The surface that the binder covered was a largely helical patch of a DUF2949 domain-containing protein from Cyanophyceae. It combined exposed methionine and aromatic side chains, a short loop with accessible backbone groups, and an acidic stretch of helix. The binder was a nanobody (VHH), and numbering runs sequentially along each chain, without an antibody scheme. Every structure, gain, loss and tie described here was computed, not measured.

Target sequence: MENRRFAQFVRFLEADLAIPTSDLLLALRHSEQNLSILPMILWQYGLISVTQLDQIFDWLYGNV

Starting design: EVQLVESGGGLVQPGGSLRLSCAASGFTISSYIVSWVRQAPGKGLEWIGTIMANGRLYYNPSLKSLVTISRDNSKNTLYLQMNSLRAEDTATYYCAAQEGVYTGGGKRRNIYWGQGTTVTVSS

Co-folded model of the target and the binder:
């Protein structure tokens, strides 16, 4: 994931999905910075709803 | 008890095709979010794709043209069809299942992993 796209993704998670920064940092740490599995980790830790998981996948992969 | 068993791995020549299976028992696969993930020797986990409980599919864009995920609910089984395989696709392939419904904010969900099936792409 490019640095610019990563920053846009983080803003999407925080601003649009209202995920607290502390929850994001927890998920990033448990993924060991492996962004490929980050949505699975967010779901695993109960940090997002199933609707938010759909929105995350759509943001990352739906139109690109 | 909840179990996932991958199968279908093996040795395949470059350019070949292979279909992997992930048979689920102890739960209904269509009620879970199920993913394919792989790990090449000496590398980290790489997400391949996910099928949502409602059947919606998502793929890693770097692999999207090479793989197809499908689910057969009557056999409680998830499939990964792989085509045009190359040496870099050599890996252990895992399926992973997670509960498909939100159970409350902040509560952890179990991830159920299979033991993996090994695919080797070599001439």
């Amino acid at each position: 994931m490019e640095n610019r796209r990563f920053a846009q993704f983080v803003r999407f998670l925080e601003a649009d999905l209202a995920i607290p920064t502390s929850d994001l940092l927890l998920a990033l740490r448990h993924s060991e910075q492996n962004l490929s599995i980050l949505p699975m980790i967010l779901w695993q830790y109960g940090l997002i709803s199933v609707t938010q998981l759909d929105q995350i996948f759509d943001w990352l992969y739906g139109n690109v | 008890e909840v179990q996932l068993v991958e199968s279908g791995g093996g040795l395949v020549q470059p350019g070949g095709s292979l279909r992997l299976s992930c048979a689920a028992s102890g739960f209904t696969i269509s009620s879970y979010i199920v993913s394919w993930v792989r790990q090449a020797p000496g590398k980290g986990l790489e997400w391949i794709g996910t099928i949502m409980a409602n059947g919606r599919l998502y793929y890693n864009p770097s692999l999207k043209s090479l793989v197809t995920i499908s689910r057969d609910n009557s056999k409680n089984t998830l499939y990964l069809q792989m085509n045009s395989l190359r040496a870099e696709d050599t890996a252990t392939y895992y399926c992973a299942a997670q509960e498909g419904v939100y159970t409350g904010g902040g509560k952890r969900r179990n991830i159920y992993w299979g033991q993996g099936t090994t695919v080797t792409v070599s001439s």

In the starting model, the nanobody's CDR3 loop ran along target W43, Q44, Y45 and the loop that follows them. Binder S35, V37 and W113 gathered around target M40, while binder W47, T50, M52 and Y58 lay against target F57. All substitutions were in the binder, and each variant was built on the best design so far and compared with it.

## Variant 1: Y102E

Y102E replaced a CDR3 tyrosine that rested against target W43, I48 and S49. The variant ranked about level with the starting design and was not kept. The glutamate gained a hydrogen bond to the backbone of target V50 but left I48, and binder G106 lost its backbone bond to target G46. These changes may have offset one another.

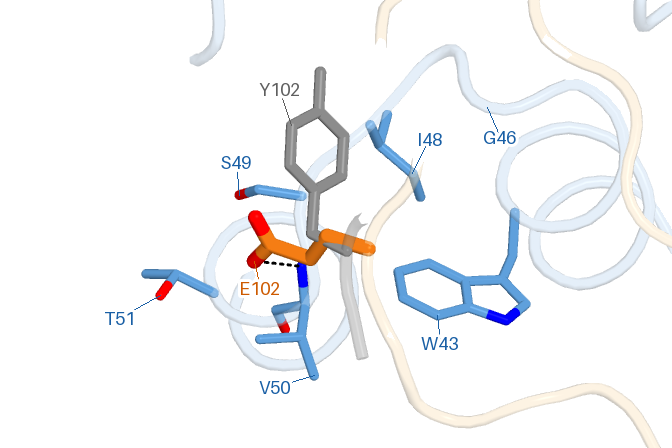
Y102E, with the old side chain in gray, the new one in orange, and target residues including W43, I48, S49 and V50 in blue. Dashes in these pictures mark polar contacts in a single prediction; the text follows the consensus of the predictions, so the two can differ.

## Variant 2: S35M/Q98W/R109V

Before S35M/Q98W/R109V, binder S35 touched target M40, Q98 hydrogen-bonded to the M40 backbone, and binder R109 bonded to the backbones of target W43 and Q44. The ranking hardly moved, so the starting design stayed. Both enlarged side chains contacted M40 and the valine kept the backbone pairing with Q44, but the two side-chain hydrogen bonds disappeared. Nonpolar contact perhaps compensated for them.

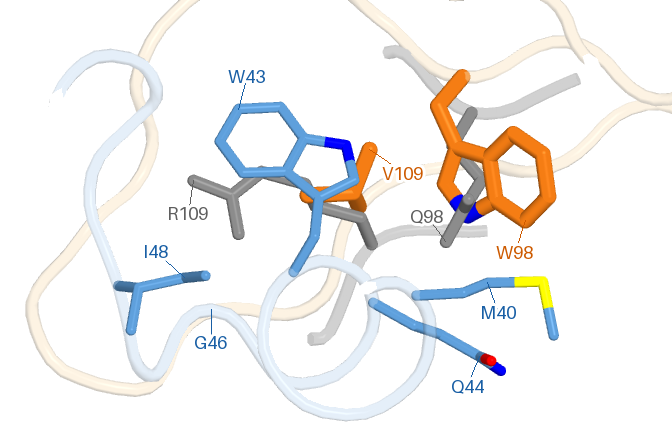
R109V and Q98W beside target M40, W43 and Q44.

## Variant 3: Y102H/R108W

Y102H/R108W changed the tyrosine lying on target W43, I48 and S49, and an arginine lying on target Y45. The result was a tie, and neither substitution was retained. The histidine had no stable partner, whereas the tryptophan reached both target Q44 and Y45, possibly balancing that loss.

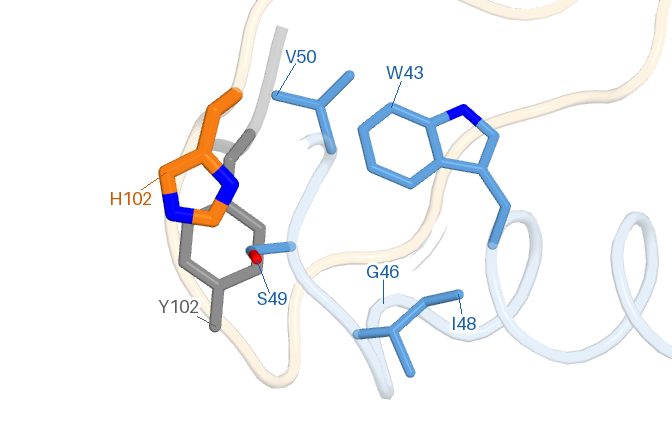
Y102H near target W43, I48, S49 and V50.

## Variant 4: V101S/R109L

V101S/R109L altered a valine that only grazed target W43 and the arginine bonded to target W43 and Q44. This variant ranked neither higher nor lower and was set aside. The serine remained peripheral, and the leucine left W43 but preserved the backbone pairing with Q44. Such pairing needs no particular side chain, which may explain the tolerance.

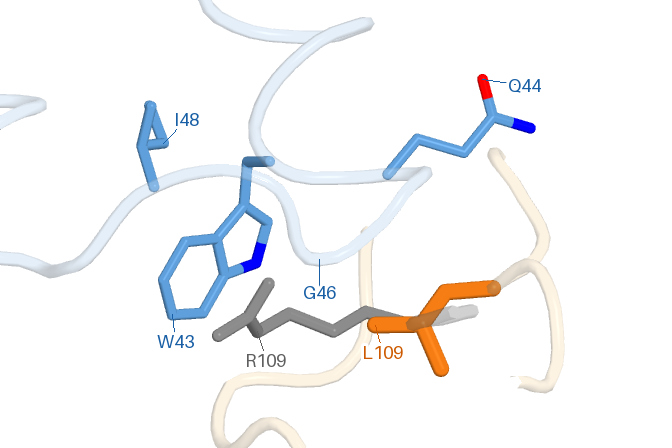
R109L with target W43, Q44, G46 and I48.

## Variant 5: G100S/Y102F/K107R

In G100S/Y102F/K107R, only the tyrosine had been firmly engaged, on target W43, I48 and S49; the glycine had brushed target W43, and the lysine target Q44 to G46. Predicted binding was essentially unchanged, and the starting design remained. Neither binder F102 nor R107 held a lasting contact, and S100 stayed marginal. The tyrosine's packing therefore seemed to contribute little.

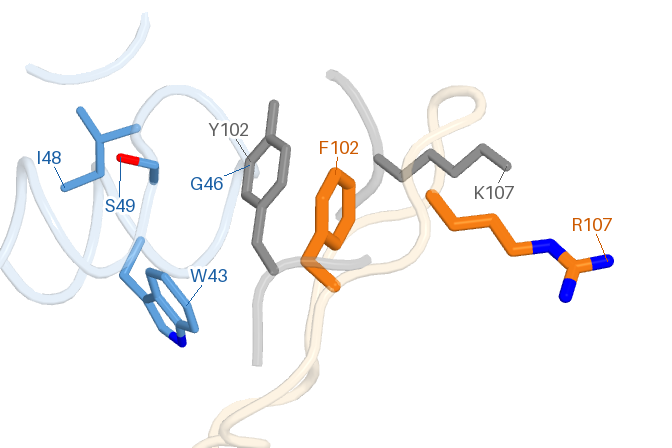
Y102F and K107R alongside target W43, G46, I48 and S49.

## Variant 6: Q98H/K107L/R109V

Q98H/K107L/R109V replaced the glutamine bonded to target M40, the lysine skirting target Q44 to G46, and the arginine bonded to target W43 and Q44. The variant was a poorer predicted binder and was dropped. It could not be placed reliably on the target, so contacts offered no explanation. R109V had been tolerated in variant 2, casting some suspicion on the other substitutions or the combination.

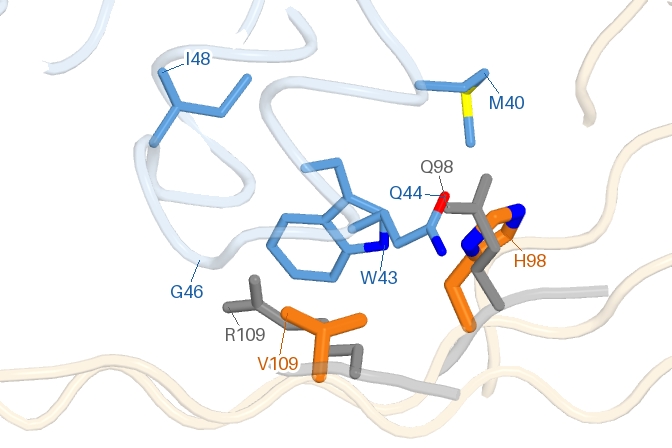
R109V and Q98H, shown with target M40, W43 and Q44.

## Variant 7: Y102D

Y102D put aspartate in place of the tyrosine on target W43, I48 and S49. It outperformed the starting design in silico and became the best design so far. The aspartate contacted target S49 and V50 and hydrogen-bonded to the V50 backbone at the start of a helix, a site that generally suits a carboxylate. Glutamate had made that bond without benefit, so the shorter side chain may have fitted better, sparing the bond between binder G106 and target G46. A salt bridge from binder R56 to target D58 also formed, though it had appeared in neutral variants too.

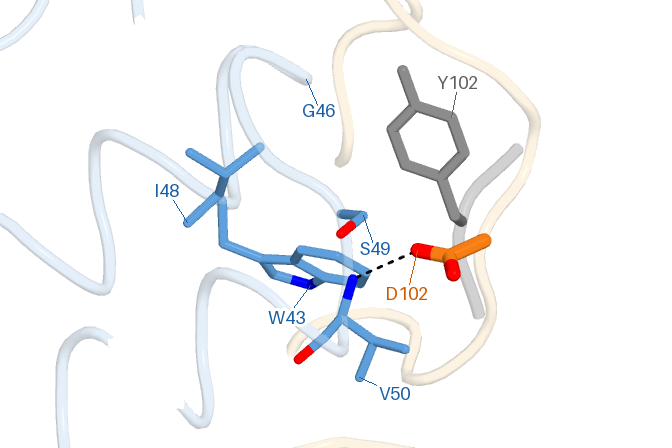
Y102D next to target W43, I48, S49 and V50.

## Variant 8: M52E/Y58F/K107D

M52E/Y58F/K107D changed a CDR2 methionine on target L53 and F57, a tyrosine that touched F57 and hydrogen-bonded to target D54, and the peripheral CDR3 lysine. It ranked worse and was discarded. The nanobody adopted a different pose, in which both new acids made only glancing contact and the phenylalanine met D54 without a hydrogen bond. Placing a charge against a nonpolar patch and removing the hydroxyl were both plausible costs.

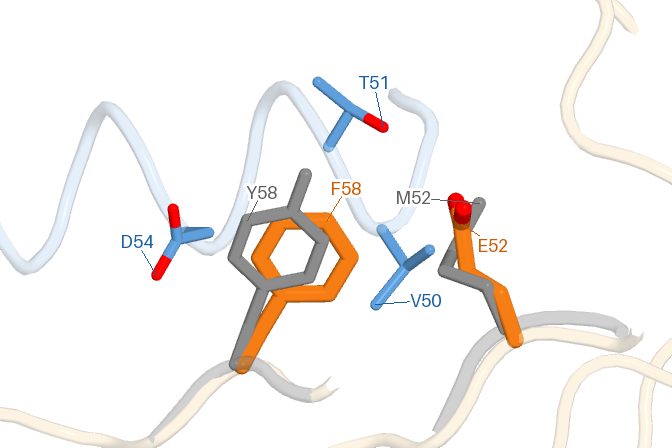
Y58F and M52E with target V50, T51 and D54, the old binder superimposed on the new pose.

## Variant 9: E99K

E99K reversed the charge of a residue whose backbone hydrogen-bonded to target W43. The ranking was about the same, and the substitution was not adopted. Lysine kept that bond, consistent with a position acting through its main chain. New hydrogen bonds from binder R108 to target Y45 and binder R109 to target I48 brought no evident advantage.

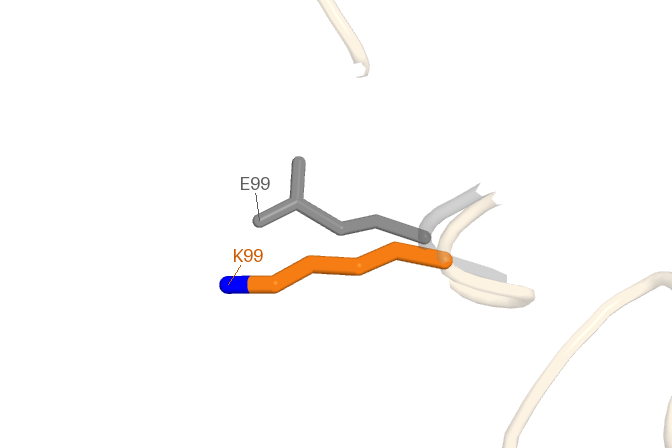
E99K, with no target residue near enough to be drawn.

## Variant 10: G106I

G106I replaced the glycine paired, backbone to backbone, with target G46. The variant tied with the best design so far and was left behind. The isoleucine found no steady partner, while binder I111 gained contact with target M40 and binder D102 with target W43. The glycine's bond was apparently either dispensable or compensated.

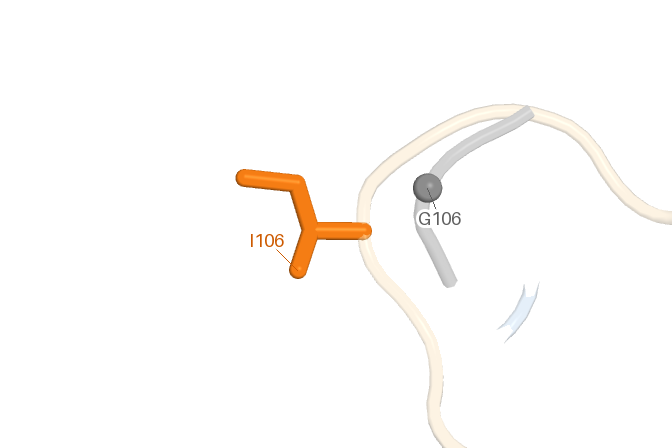
G106I, with the old binder overlaid on the new pose and no target residue within drawing range.

## Variant 11: E99K/G105I/N110P

E99K/G105I/N110P involved the glutamate whose backbone bonded to target W43, a glycine grazing target G46, and an asparagine without regular contact. This combination ranked higher, and all three substitutions were carried forward. The lysine kept the backbone bond, the isoleucine settled against target I48, and the proline lightly touched target Q44. Binder R109 also bonded to the I48 backbone. Since E99K alone had been neutral, added nonpolar contact or a proline-stiffened loop seemed likelier causes, although neither was isolated.

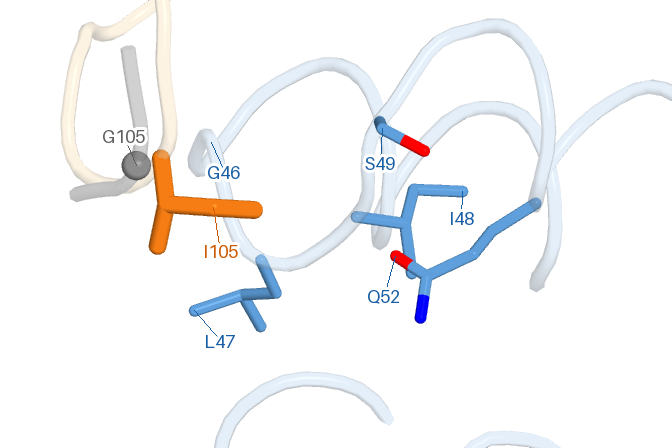
G105I beside target G46, L47, I48 and S49.

## Variant 12: S31T/G104P/K107E

S31T/G104P/K107E changed two residues with no consistent target contact and the lysine at the edge of target Q44 to G46. The variant was a better predicted binder and became the best design so far. The contacts did not explain this: the glutamate merely brushed G46, the other two stayed unengaged, and binder I105 and G106 lost their interactions with target I48 and G46. Loop shape or overall charge may have mattered.

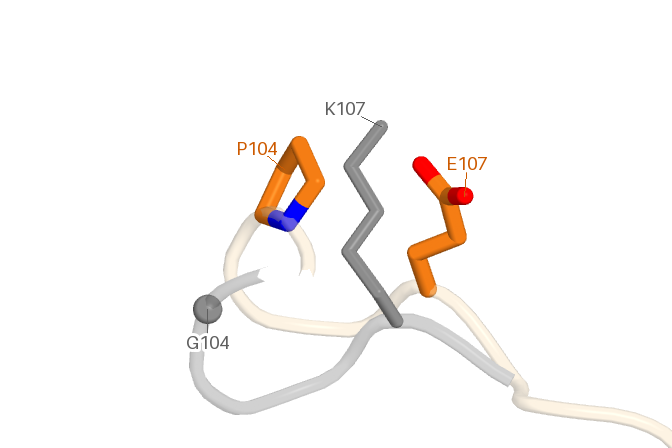
K107E and G104P, with no target residue close enough to show.

## Variant 13: G100R/E107D/R108I

G100R/E107D/R108I replaced a glycine loosely near target W43 and V50, the glutamate near target G46, and the arginine on target Y45. It underperformed in silico and was rejected. The new arginine lay on V50, the aspartate's backbone paired with G46, and the isoleucine stayed on Y45. Binder D102, however, lost its hold on target S49 and V50, suggesting that the incoming arginine displaced a more valuable interaction.

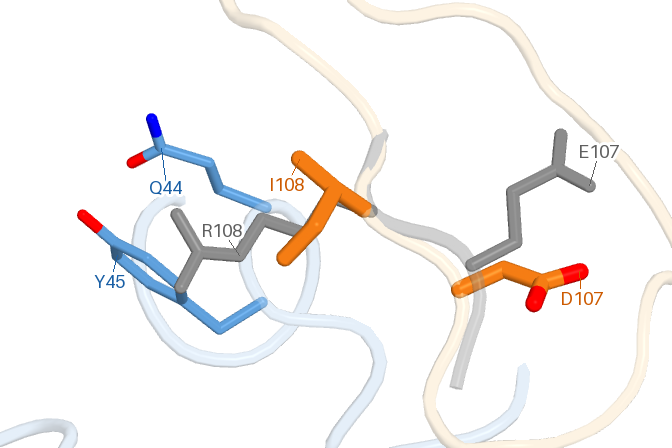
R108I and E107D with target Q44 and Y45.

## Variant 14: M52Y/R109M/P110E

M52Y/R109M/P110E changed the methionine on target L53 and F57, the arginine bonded to the backbones of target W43, Q44 and I48, and a proline without steady contact. The variant ranked far lower and was not kept. The tyrosine retained the methionine's partners and added a bond to the target D54 backbone, but binder I33 left target W43. Binder M109 kept only the Q44 pairing among the arginine's bonds. Lost hydrogen bonds, extra bulk in CDR2 and a looser CDR3 could each have contributed, though earlier variants had tolerated losing this arginine.

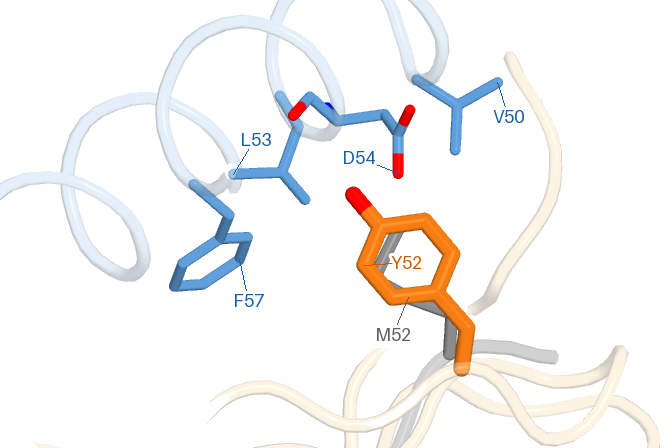
M52Y among target V50, L53, D54 and F57.

## Variant 15: K99P/V101P/I111M

Before K99P/V101P/I111M, the lysine's backbone bonded to target W43, the valine grazed the same residue, and the isoleucine lay on target M40 and Q44. Predicted binding was poorer, and the best design so far stood. Binder P99 and M111 preserved their predecessors' contacts, and P101 met target W43 and V50. Binder D102 again lost its bond to V50, perhaps because the added prolines reshaped the loop.

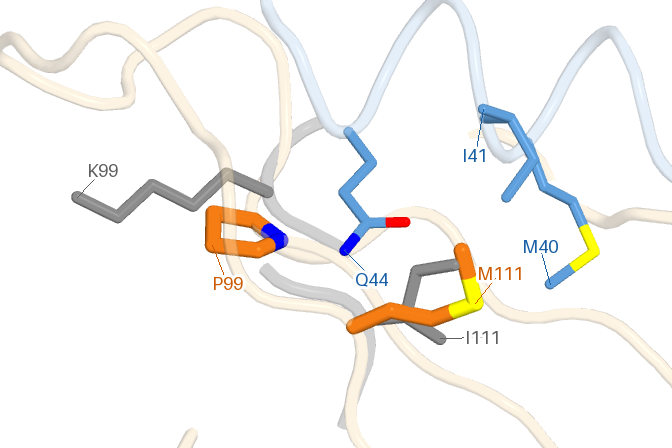
I111M and K99P, shown with target M40, I41 and Q44.

## Variant 16: V34M/R108F

V34M/R108F replaced a CDR1 valine with no stable target contact and the arginine on target Y45. The pair ranked better and was carried forward. The phenylalanine covered both target Q44 and Y45, the methionine stayed outside the interface, and binder G106 regained its bond to target G46. An aromatic ring plausibly suited the neighboring amide and tyrosine. Tryptophan had made the same contacts in the neutral variant 3, however, and an internal effect of V34M could not be excluded.

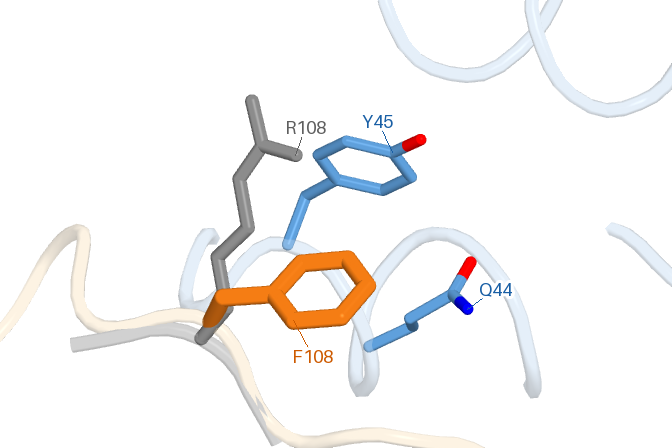
R108F beside target Q44 and Y45.

## Variant 17: I33V/N54S/F108R

I33V/N54S/F108R shortened an isoleucine on target W43 and an asparagine grazing target D54, and reverted the phenylalanine on target Q44 and Y45. The variant ranked lower and was set aside. The valine scarcely reached W43, the serine had no regular partner, and the arginine touched only Y45. Thinner packing at both W43 and Q44 was a likely reason.

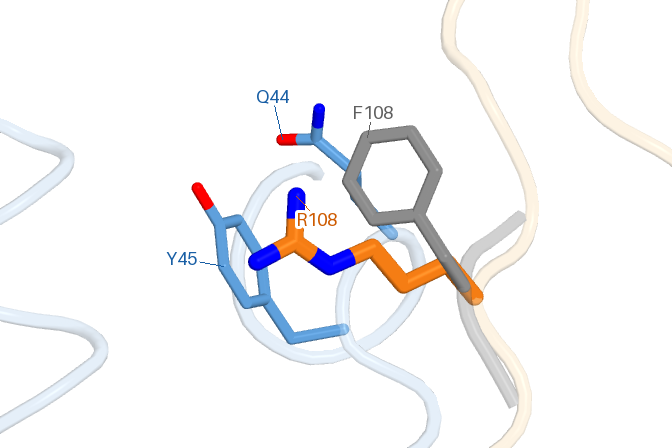
F108R next to target Q44 and Y45.

## Variant 18: K99E/F108I/I111G

K99E/F108I/I111G changed the lysine bonded through its backbone to target W43, the phenylalanine on target Q44 and Y45, and the isoleucine on target M40 and Q44. This was a far poorer predicted binder, and it was discarded. The backbone bond survived, but binder I108 reached only Y45 and binder G111 made no lasting contact. Because exchanging glutamate and lysine had been neutral in variant 9, the lost packing around M40 and Q44 was the more probable cause.

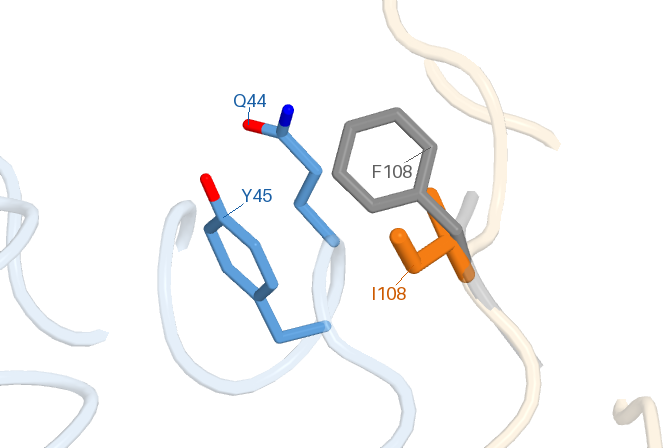
F108I with target Q44 and Y45.

## The final design

Variant 16 was the best design overall. It carried S31T/V34M/E99K/Y102D/G104P/G105I/K107E/R108F/N110P, ranked far better than the starting design, and had a confidently predicted interface.

Final sequence: EVQLVESGGGLVQPGGSLRLSCAASGFTISTYIMSWVRQAPGKGLEWIGTIMANGRLYYNPSLKSLVTISRDNSKNTLYLQMNSLRAEDTATYYCAAQKGVDTPIGEFRPIYWGQGTTVTVSS

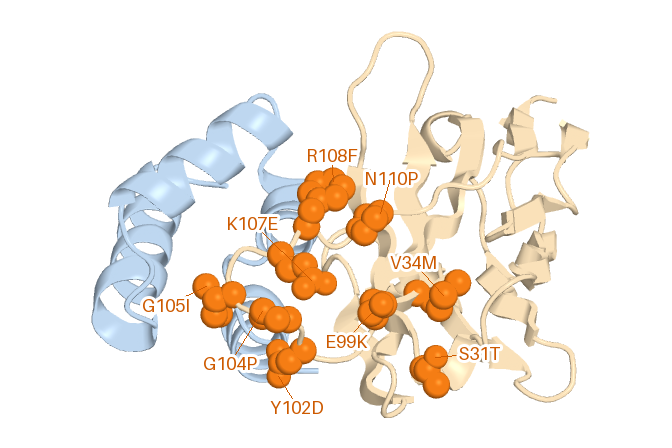
The whole final complex, with the target in pale blue, the binder in pale orange, and side chains that differ from the start as orange spheres.

## What the target favored

The predictions favored nonpolar cover over the target's helices: binder I33 on target W43, binder I111 on target M40 and Q44, binder M52 on target L53 and F57, and probably phenylalanine at binder 108 on target Q44 and Y45. Framework residues, including binder V37, L45, W47 and W113, extended this surface but were never varied.

Among polar contacts, the best-supported choice was aspartate at binder 102, bonded to the target V50 backbone; it was the only substitution shown to improve the ranking by itself. Binder R56 and Y58 supplied a positive charge and a hydroxyl to target D54 and D58, while binder Q98 and R109 donated hydrogen bonds to the target backbone. Binder positions 99 and 109 also bonded through their own main chains and tolerated some replacements. Prolines at binder 104 and 110 accompanied gains, whereas those at 99 and 101 accompanied a loss.

The predictions disfavored variants that trimmed the side chains at binder 33 or 111, put glutamate or tyrosine at 52 or isoleucine at 108, or disturbed the hydrogen bond made by D102. Each of these cautions came from combined substitutions, so the share of any one position remained uncertain.